# A minibinder against an archaeal Trm112 family protein

The target, a Trm112 family protein from a Nitrososphaeria archaeon: MRYRLMDILLCPVCRNYPLELHVFEEHEAKPAEEPKETCEVYCSYKNIKPSDVERKSLLESCRSCLNVKIKWGMIVCRKCGRWFPISDEIPVMLPDELRKAKDDKDFLKMFEKKAPAEVVSGGKPTHL

The 93-residue starting binder: QREPLYLVLRLLRAFAEGSPDVLRLLRLLDEYPPVSSDARGRRELFSRIERVLLTARPGPPQDVDWRSPDGRVRVEIEADGDSPYVTVTIVVQ

Structure prediction before any mutation:
Amino acid sequence: MRYRLMDILLCPVCRNYPLELHVFEEHEAKPAEEPKETCEVYCSYKNIKPSDVERKSLLESCRSCLNVKIKWGMIVCRKCGRWFPISDEIPVMLPDELRKAKDDKDFLKMFEKKAPAEVVSGGKPTHL
Amino acid sequence: QREPLYLVLRLLRAFAEGSPDVLRLLRLLDEYPPVSSDARGRRELFSRIERVLLTARPGPPQDVDWRSPDGRVRVEIEADGDSPYVTVTIVVQ
Repeated sequence: MRYRLMDILLCPVCRNYPLELHVFEEHEAKPAEEPKETCEVYCSYKNIKPSDVERKSLLESCRSCLNVKIKWGMIVCRKCGRWFPISDEIPVMLPDELRKAKDDKDFLKMFEKKAPAEVVSGGKPTHL
Repeated sequence: QREPLYLVLRLLRAFAEGSPDVLRLLRLLDEYPPVSSDARGRRELFSRIERVLLTARPGPPQDVDWRSPDGRVRVEIEADGDSPYVTVTIVVQ
């Protein structure tokens, strides 16, 4: 998953935007094309609004952003309290009825020390 | 048993009506090999889908319900009647 996906990603349950990103592991990916534009509304790489900074300055950080992929992480909706795993580079943004509680608990146990404590103990749909 | 790739993404960005970006997404999924359950194949497929979504031209939402000729791929794009948001559902078996 690229950081840039967070610019366009809403909570699948409550439509909240922007979502909160937690990166547990990232890796260098083959260089993408040079960035021509910044993110439109939300830069998750710098955790800023592109409108609050000079475009040229932000574009320089976009080069570093496009050289990495997120392998493991978590996406959190602070409106409804749901979390979603980024598992093996893929965001798993499933509705509750398609979530598997065992797989979710295994994910939380694996990343318990890196994930937000309040999500691990009280997040939705599943917590430890 | 092999599980399908299930992507459900609610996006701030919409595909304009008649946009080549919708056709580009459908062609990608129609031509992709049927090994989506393989971990490497799934990562590569997601990465290609992500590139289309991030490079898509924003515009008025359009409803899409498409199935590949072999029936193993479904793409659904649902407009949210209250907003410019869309729900994209992609299933690959």

The site combines a hydrophobic stretch near the target's N-terminus (M1, L5, I8, L9, L10, P12) with I90, P91, L94 and L98, flanked by charged R15, K69 and D88. The binder lays its first strand along target residues 8 to 12 and its second helix against M1, I90 and P91. Structures and outcomes here are computed, so every statement about binding is a prediction from a scored model of the interface. Each mutant is compared with the parent sequence, the best design up to that point.

## The first strand and second helix

The mutant carrying L12F and E50Q comes out far behind in the prediction. In the parent, binder L12 pairs its backbone with target I8 and rests on target Y17, while binder E50 hydrogen-bonds to the backbone of target R2. The mutant cannot be placed reliably, so the added bulk and the lost charge both remain suspects.

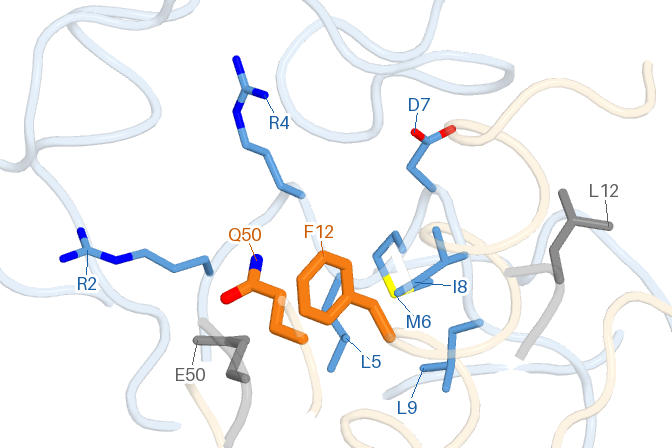
L12F and E50Q, laid onto the parent's pose near target R2, L5 and I8, with old side chains gray, new ones orange and target residues blue. Each close-up shows one of several predicted models, with close polar atoms joined by dashes; the discussion ignores those that don't recur across predictions.

F46Y with S47Q is far inferior by the score. Binder F46 sits among target M1, I90 and P91, and S47 hydrogen-bonds to target K69. Neither replacement keeps a stable contact, and the binder moves. A hydroxyl may be unwelcome in that greasy patch, though glutamine could also contribute.

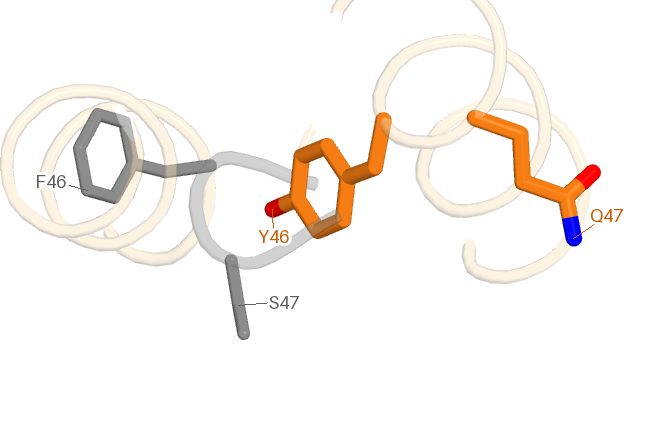
F46Y and S47Q, with the old binder laid onto the new pose and no target residue close enough to draw.

Combining L9H and L12I leaves the design behind in the prediction. The histidine still touches target L9, but is a more polar partner for it. Isoleucine keeps target Y17 nearby while losing the backbone bond to target I8, perhaps loosening the end of the strand.

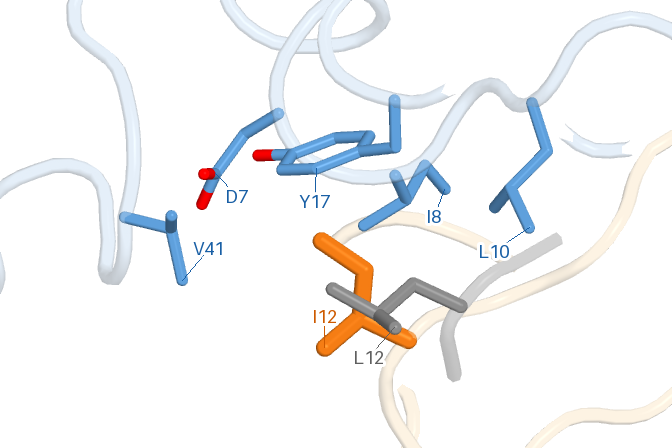
L12I beside target I8, L10 and Y17.

With L26V and S47D, the mutant comes out ahead in the prediction and becomes the parent sequence. The serine's hydrogen bond to target K69 turns into a salt bridge, while binder position 26, in the first helix, stays off the interface. Binder Y6, V8 and L9 also gain packing on target P12, L10 and I8, respectively. The charge pair is a plausible cause, although the swaps are not tested separately.

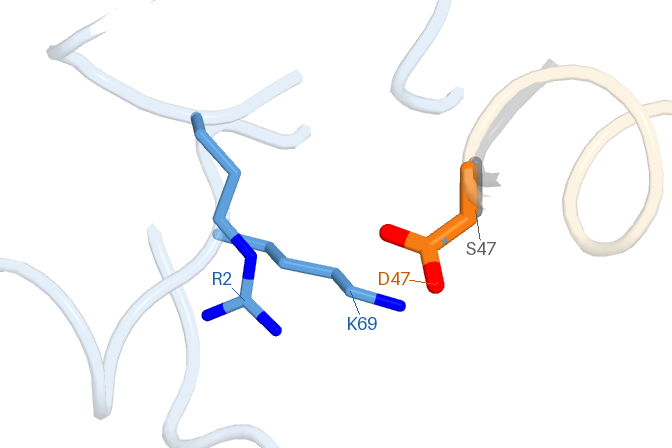
S47D with target K69 and R2.

## The periphery

E3R and G41A together leave the score essentially unchanged, and neither is kept. Binder position 3 goes from grazing target V92 to grazing target S87, and position 41 has no lasting contact either way.

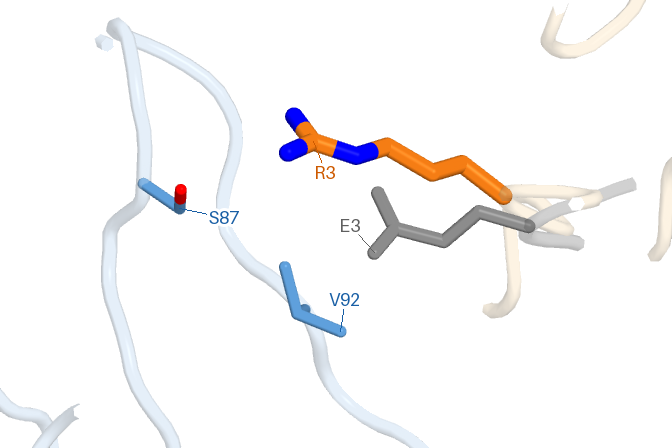
E3R near target S87 and V92.

The R72S and R74H mutant is inferior by the score. Neither binder position, in a loop and the third strand, holds onto the target before or after. Packing changes a little elsewhere, but the contacts do not explain the loss.

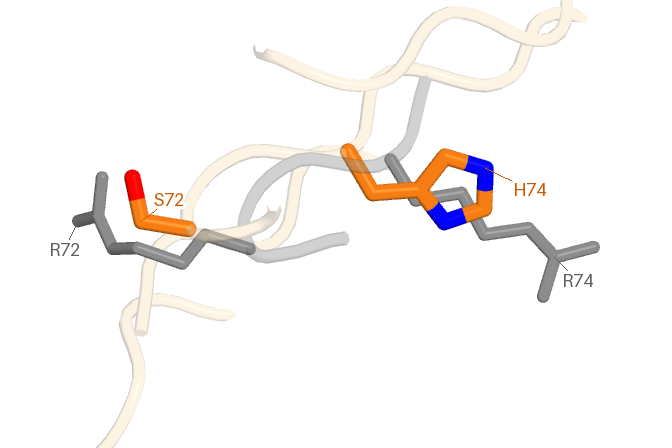
R72S and R74H, with no target residue within drawing range.

## Along the paired strand

Y6V plus R10L falls behind in the prediction. In this parent, binder Y6 lies against target P12 and P95, and R10 pairs its backbone with target I8 while touching L10 and Y17. Valine reaches only target L94, and leucine keeps only target L10. The binder shifts and its V8 loses backbone pairing too, suggesting that these longer side chains help hold the strand in register.

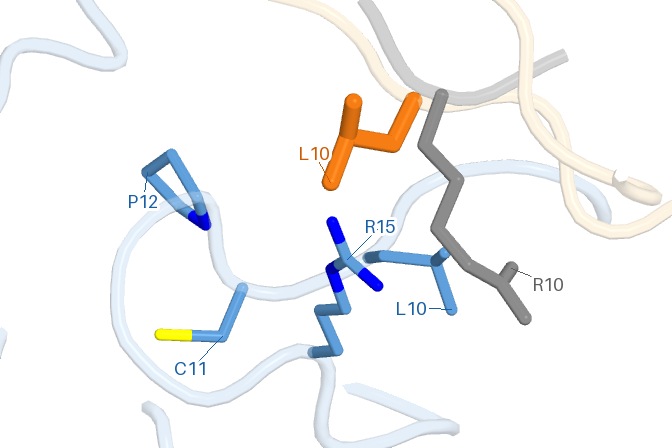
R10L near target L10, P12 and R15, with the old binder laid onto the new pose.

Swapping in L11P and E78A also gives an inferior score. Binder L11 loses its packing on target I8, and removing E78 ends a salt bridge to target R15. Proline, lacking an amide hydrogen, is usually awkward in a strand as well. A new salt bridge from binder R10 to target D7 apparently does not compensate.

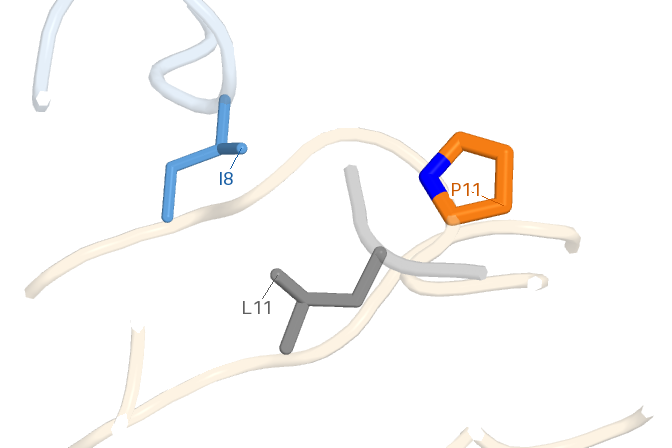
L11P beside target I8.

The prediction puts V8L with F46Y far behind. Binder V8 pairs with the backbone of target L10 and packs against L10, P12 and R15, whereas leucine merely brushes target P12 and M93. The tyrosine does pack this time, on target M1, L5 and P91, but without I90. The binder shifts, and either enlargement could be responsible.

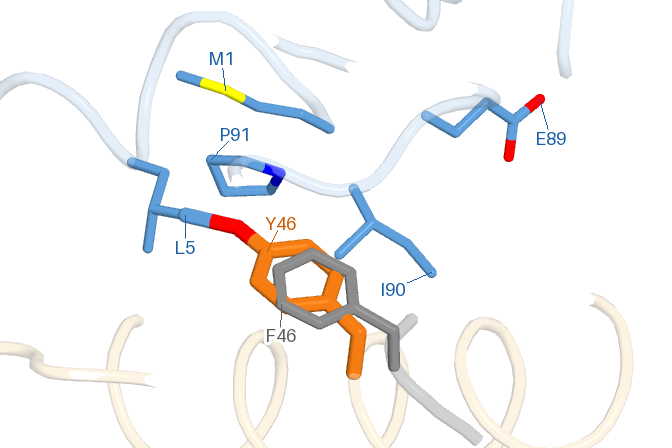
F46Y among target M1, L5, I90 and P91.

E3R returns, now with T89V, and comes out behind in the prediction. The arginine forms a salt bridge with target D103 and packs on target V92 and L94, while binder position 89 still just grazes target R15. Since E3R made no evident difference alongside G41A, suspicion falls on T89V, though the contacts offer no reason.

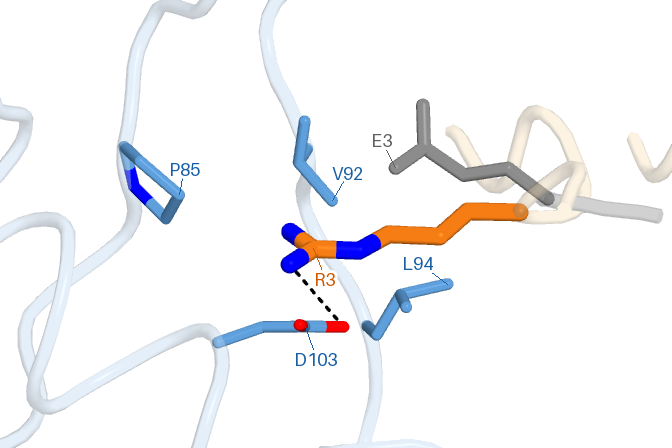
E3R with target V92, L94 and D103.

L9K paired with R51K is far inferior by the score. Binder L9 nestles against target I8 and L9; lysine abandons both, and the binder moves, losing the backbone pairing at its V8. Position 51 gives up only a glancing touch on target E33, so a charge facing hydrophobic surface seems the likelier problem.

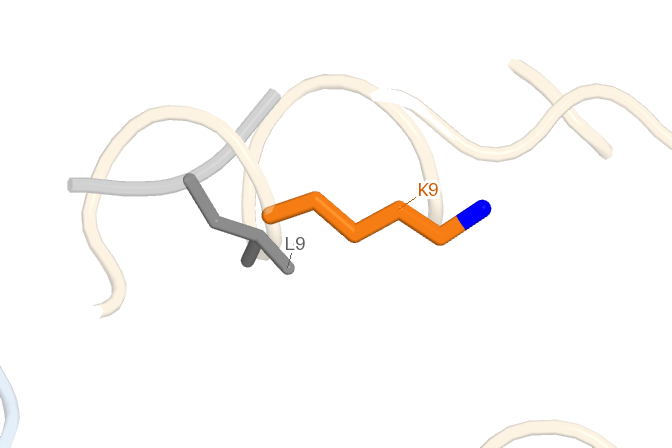
L9K, with the old binder laid onto the new pose and no target residue near enough to show.

Y6R and L9Y put the design far behind in the prediction. Arginine leaves the target's prolines for L94 and L98. Tyrosine loses target I8 and reaches toward P91 and M93, hydrogen-bonding to the P91 backbone. Binder R10 now pairs with target L10 in place of V8, a slip in register that may outweigh the new contacts.

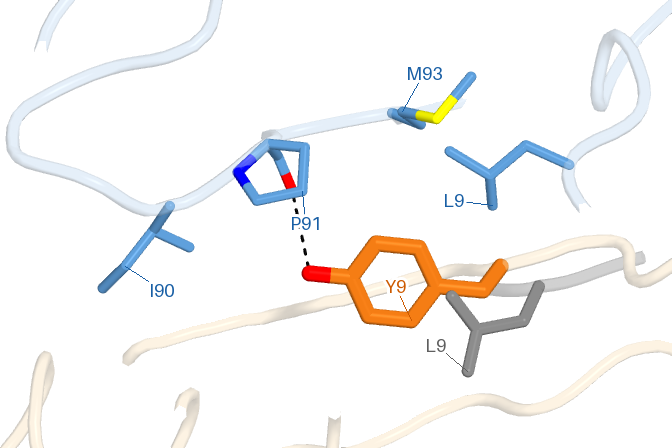
L9Y near target L9, P91 and M93, with the old binder laid onto the new pose.

## The helix face and neighboring strand

When L9Y comes with E50D, the result is again far inferior by the score. No dependable pose emerges. Binder E50 normally lies along target M1, R2 and L5 and bonds to the R2 backbone. Aspartate keeps the charge but may be too short, while tyrosine may crowd the spot leucine fills.

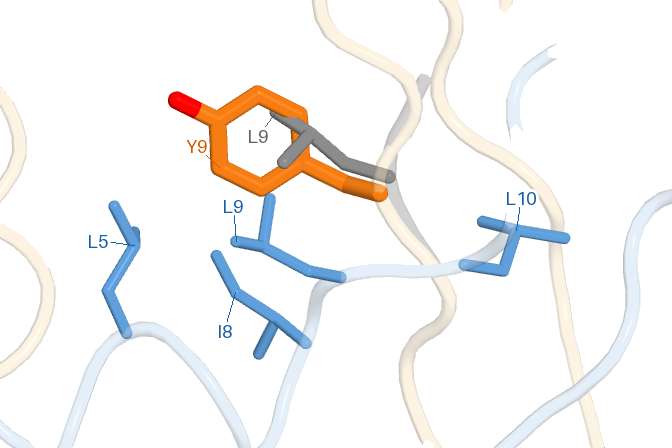
L9Y beside target L5, I8, L9 and L10.

The R43N and R51H mutant trails far behind in the prediction. Binder R43 lies against target D88 and E89, forming a salt bridge with D88. Asparagine bonds to the D88 backbone and touches target I90, but cannot answer the negative charge. That probably matters more than losing the faint contact between binder R51 and target E33.

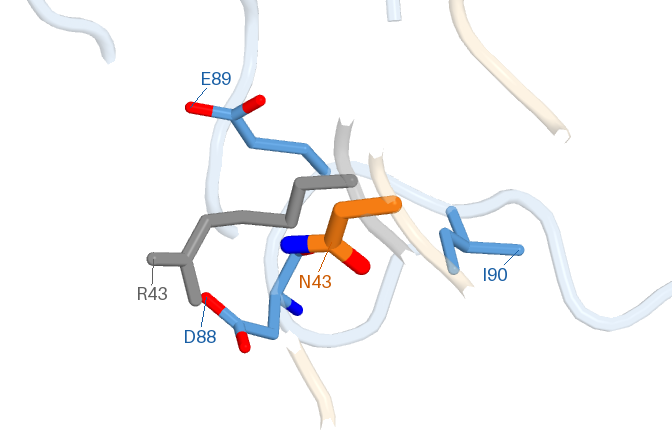
R43N with target D88, E89 and I90.

By the score, Q1E with F46E is far inferior. Binder Q1 only skims target K100, whereas F46 covers target M1, I90 and P91. The mutant has no trustworthy pose, but a carboxylate in that nonpolar patch, close to target D88 and E89, is the natural suspect.

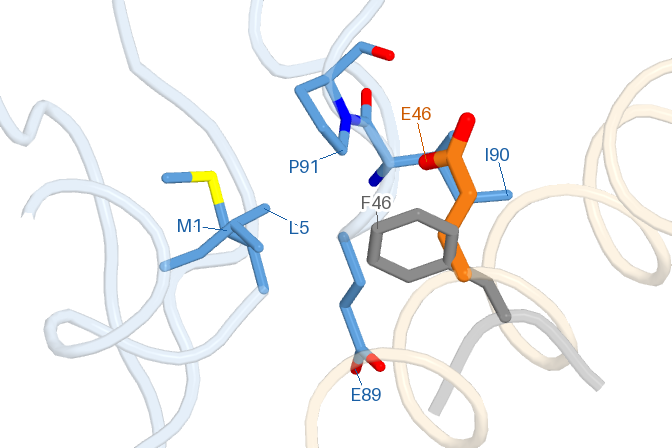
F46E, laid onto the parent's pose among target M1, E89, I90 and P91.

Y6E together with R10Y lands far behind in the prediction. Neither new residue stays on the target, and as the binder shifts, its V8 and L9 lose their hold on target L10 and I8. Glutamate is presumably a poor substitute for a ring against prolines, and tyrosine may not fit where a flexible arginine does.

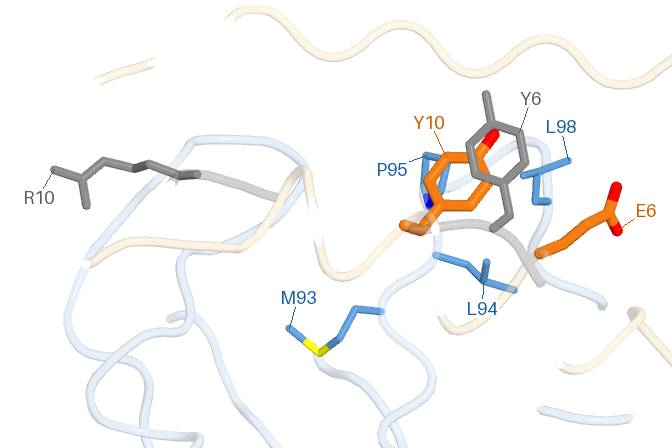
R10Y and Y6E, with the old binder laid onto the new pose and target M93, L94, P95 and L98 drawn.

## Loops and strands of the binder

E17P with V86A is superior by the score, and this mutant becomes the parent sequence. Neither binder position, in a loop and the fourth strand, has a persistent target contact before or after. Proline might stiffen its loop, but the contacts leave the gain unexplained.

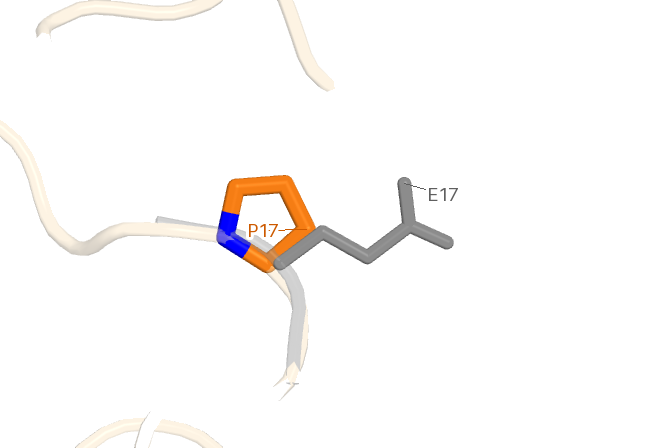
E17P, with no target residue close enough to draw.

Adding L12P and S83A sets the design behind in the prediction. Binder L12, which now rests on target E40, loses that contact as proline, while position 83 stays off the target. Binder R42 and E50 also let go of target I90 and L5, so a constrained backbone just past the strand may disturb the wider fit.

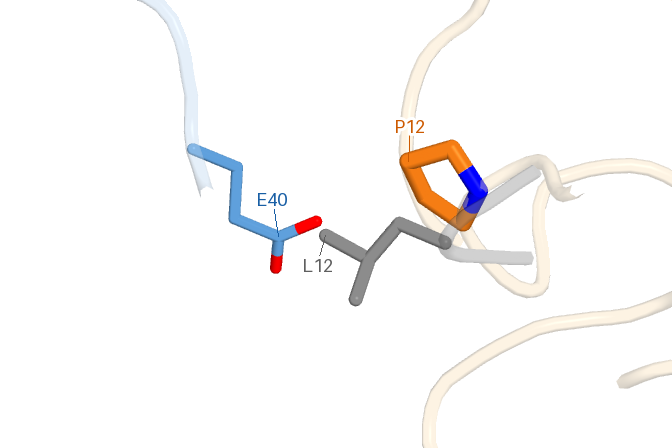
L12P near target E40.

V8L combined with L11Y proves far inferior by the score. Tyrosine still packs on target I8, but leucine keeps only target P12, losing both its packing and its backbone bond with target L10. The salt bridge from binder E78 to target R15 gives way to one from D80. Both V8L mutants lose the pairing at position 8, hinting that it suits a compact, β-branched residue.

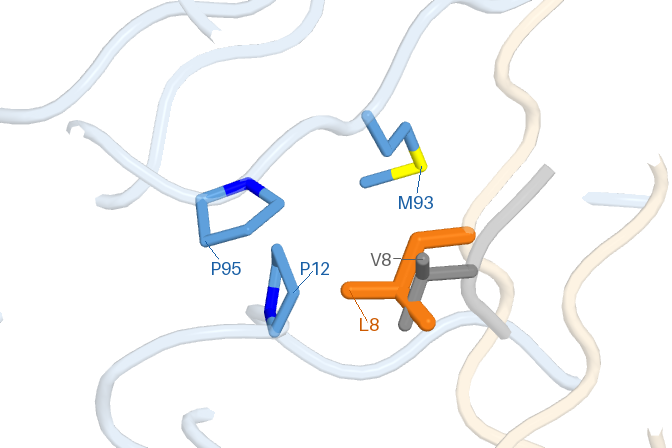
V8L near target P12, M93 and P95, with the old binder laid onto the new pose.

## What the target wants

The best design carries E17P, L26V, S47D and V86A. It comes out far ahead of the start in the prediction, with a confidently modelled interface.

Its sequence: QREPLYLVLRLLRAFAPGSPDVLRLVRLLDEYPPVSSDARGRRELFDRIERVLLTARPGPPQDVDWRSPDGRVRVEIEADGDSPYATVTIVVQ

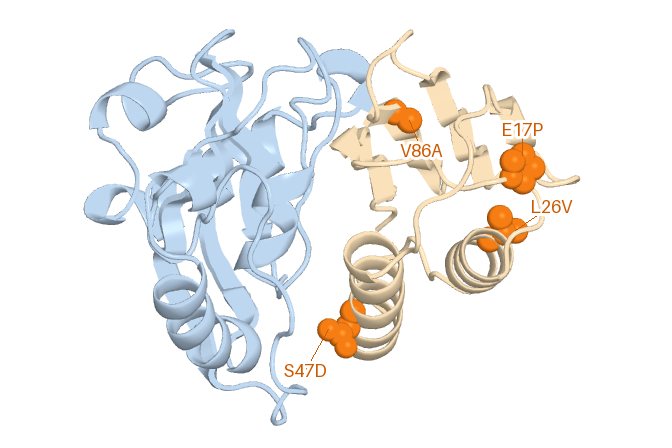
The whole final complex, target pale blue and binder pale orange, with side chains that differ from the start as orange spheres.

The predictions favor a strand held in register, with binder V8 and R10 pairing their backbones with target L10 and I8. Along it they favor an aromatic ring at 6 against the target's prolines, a compact valine at 8, a long arginine at 10, and leucines at 9, 11 and 12.

On the helix, they favor phenylalanine at 46 over target M1, I90 and P91, with glutamate at 50 reaching the backbone of target R2. Complementary charges surround this center: binder R43 for target D88, D47 for target K69, and E78 for target R15.

Because the swaps come in pairs, these preferences are inferences. The predictions argue against polar or charged groups at binder positions 9 and 46, extra bulk at 8, proline at 11 or 12, and shorter side chains at 43 or 50, and they show that a new salt bridge or hydrogen bond need not repay a slipped strand.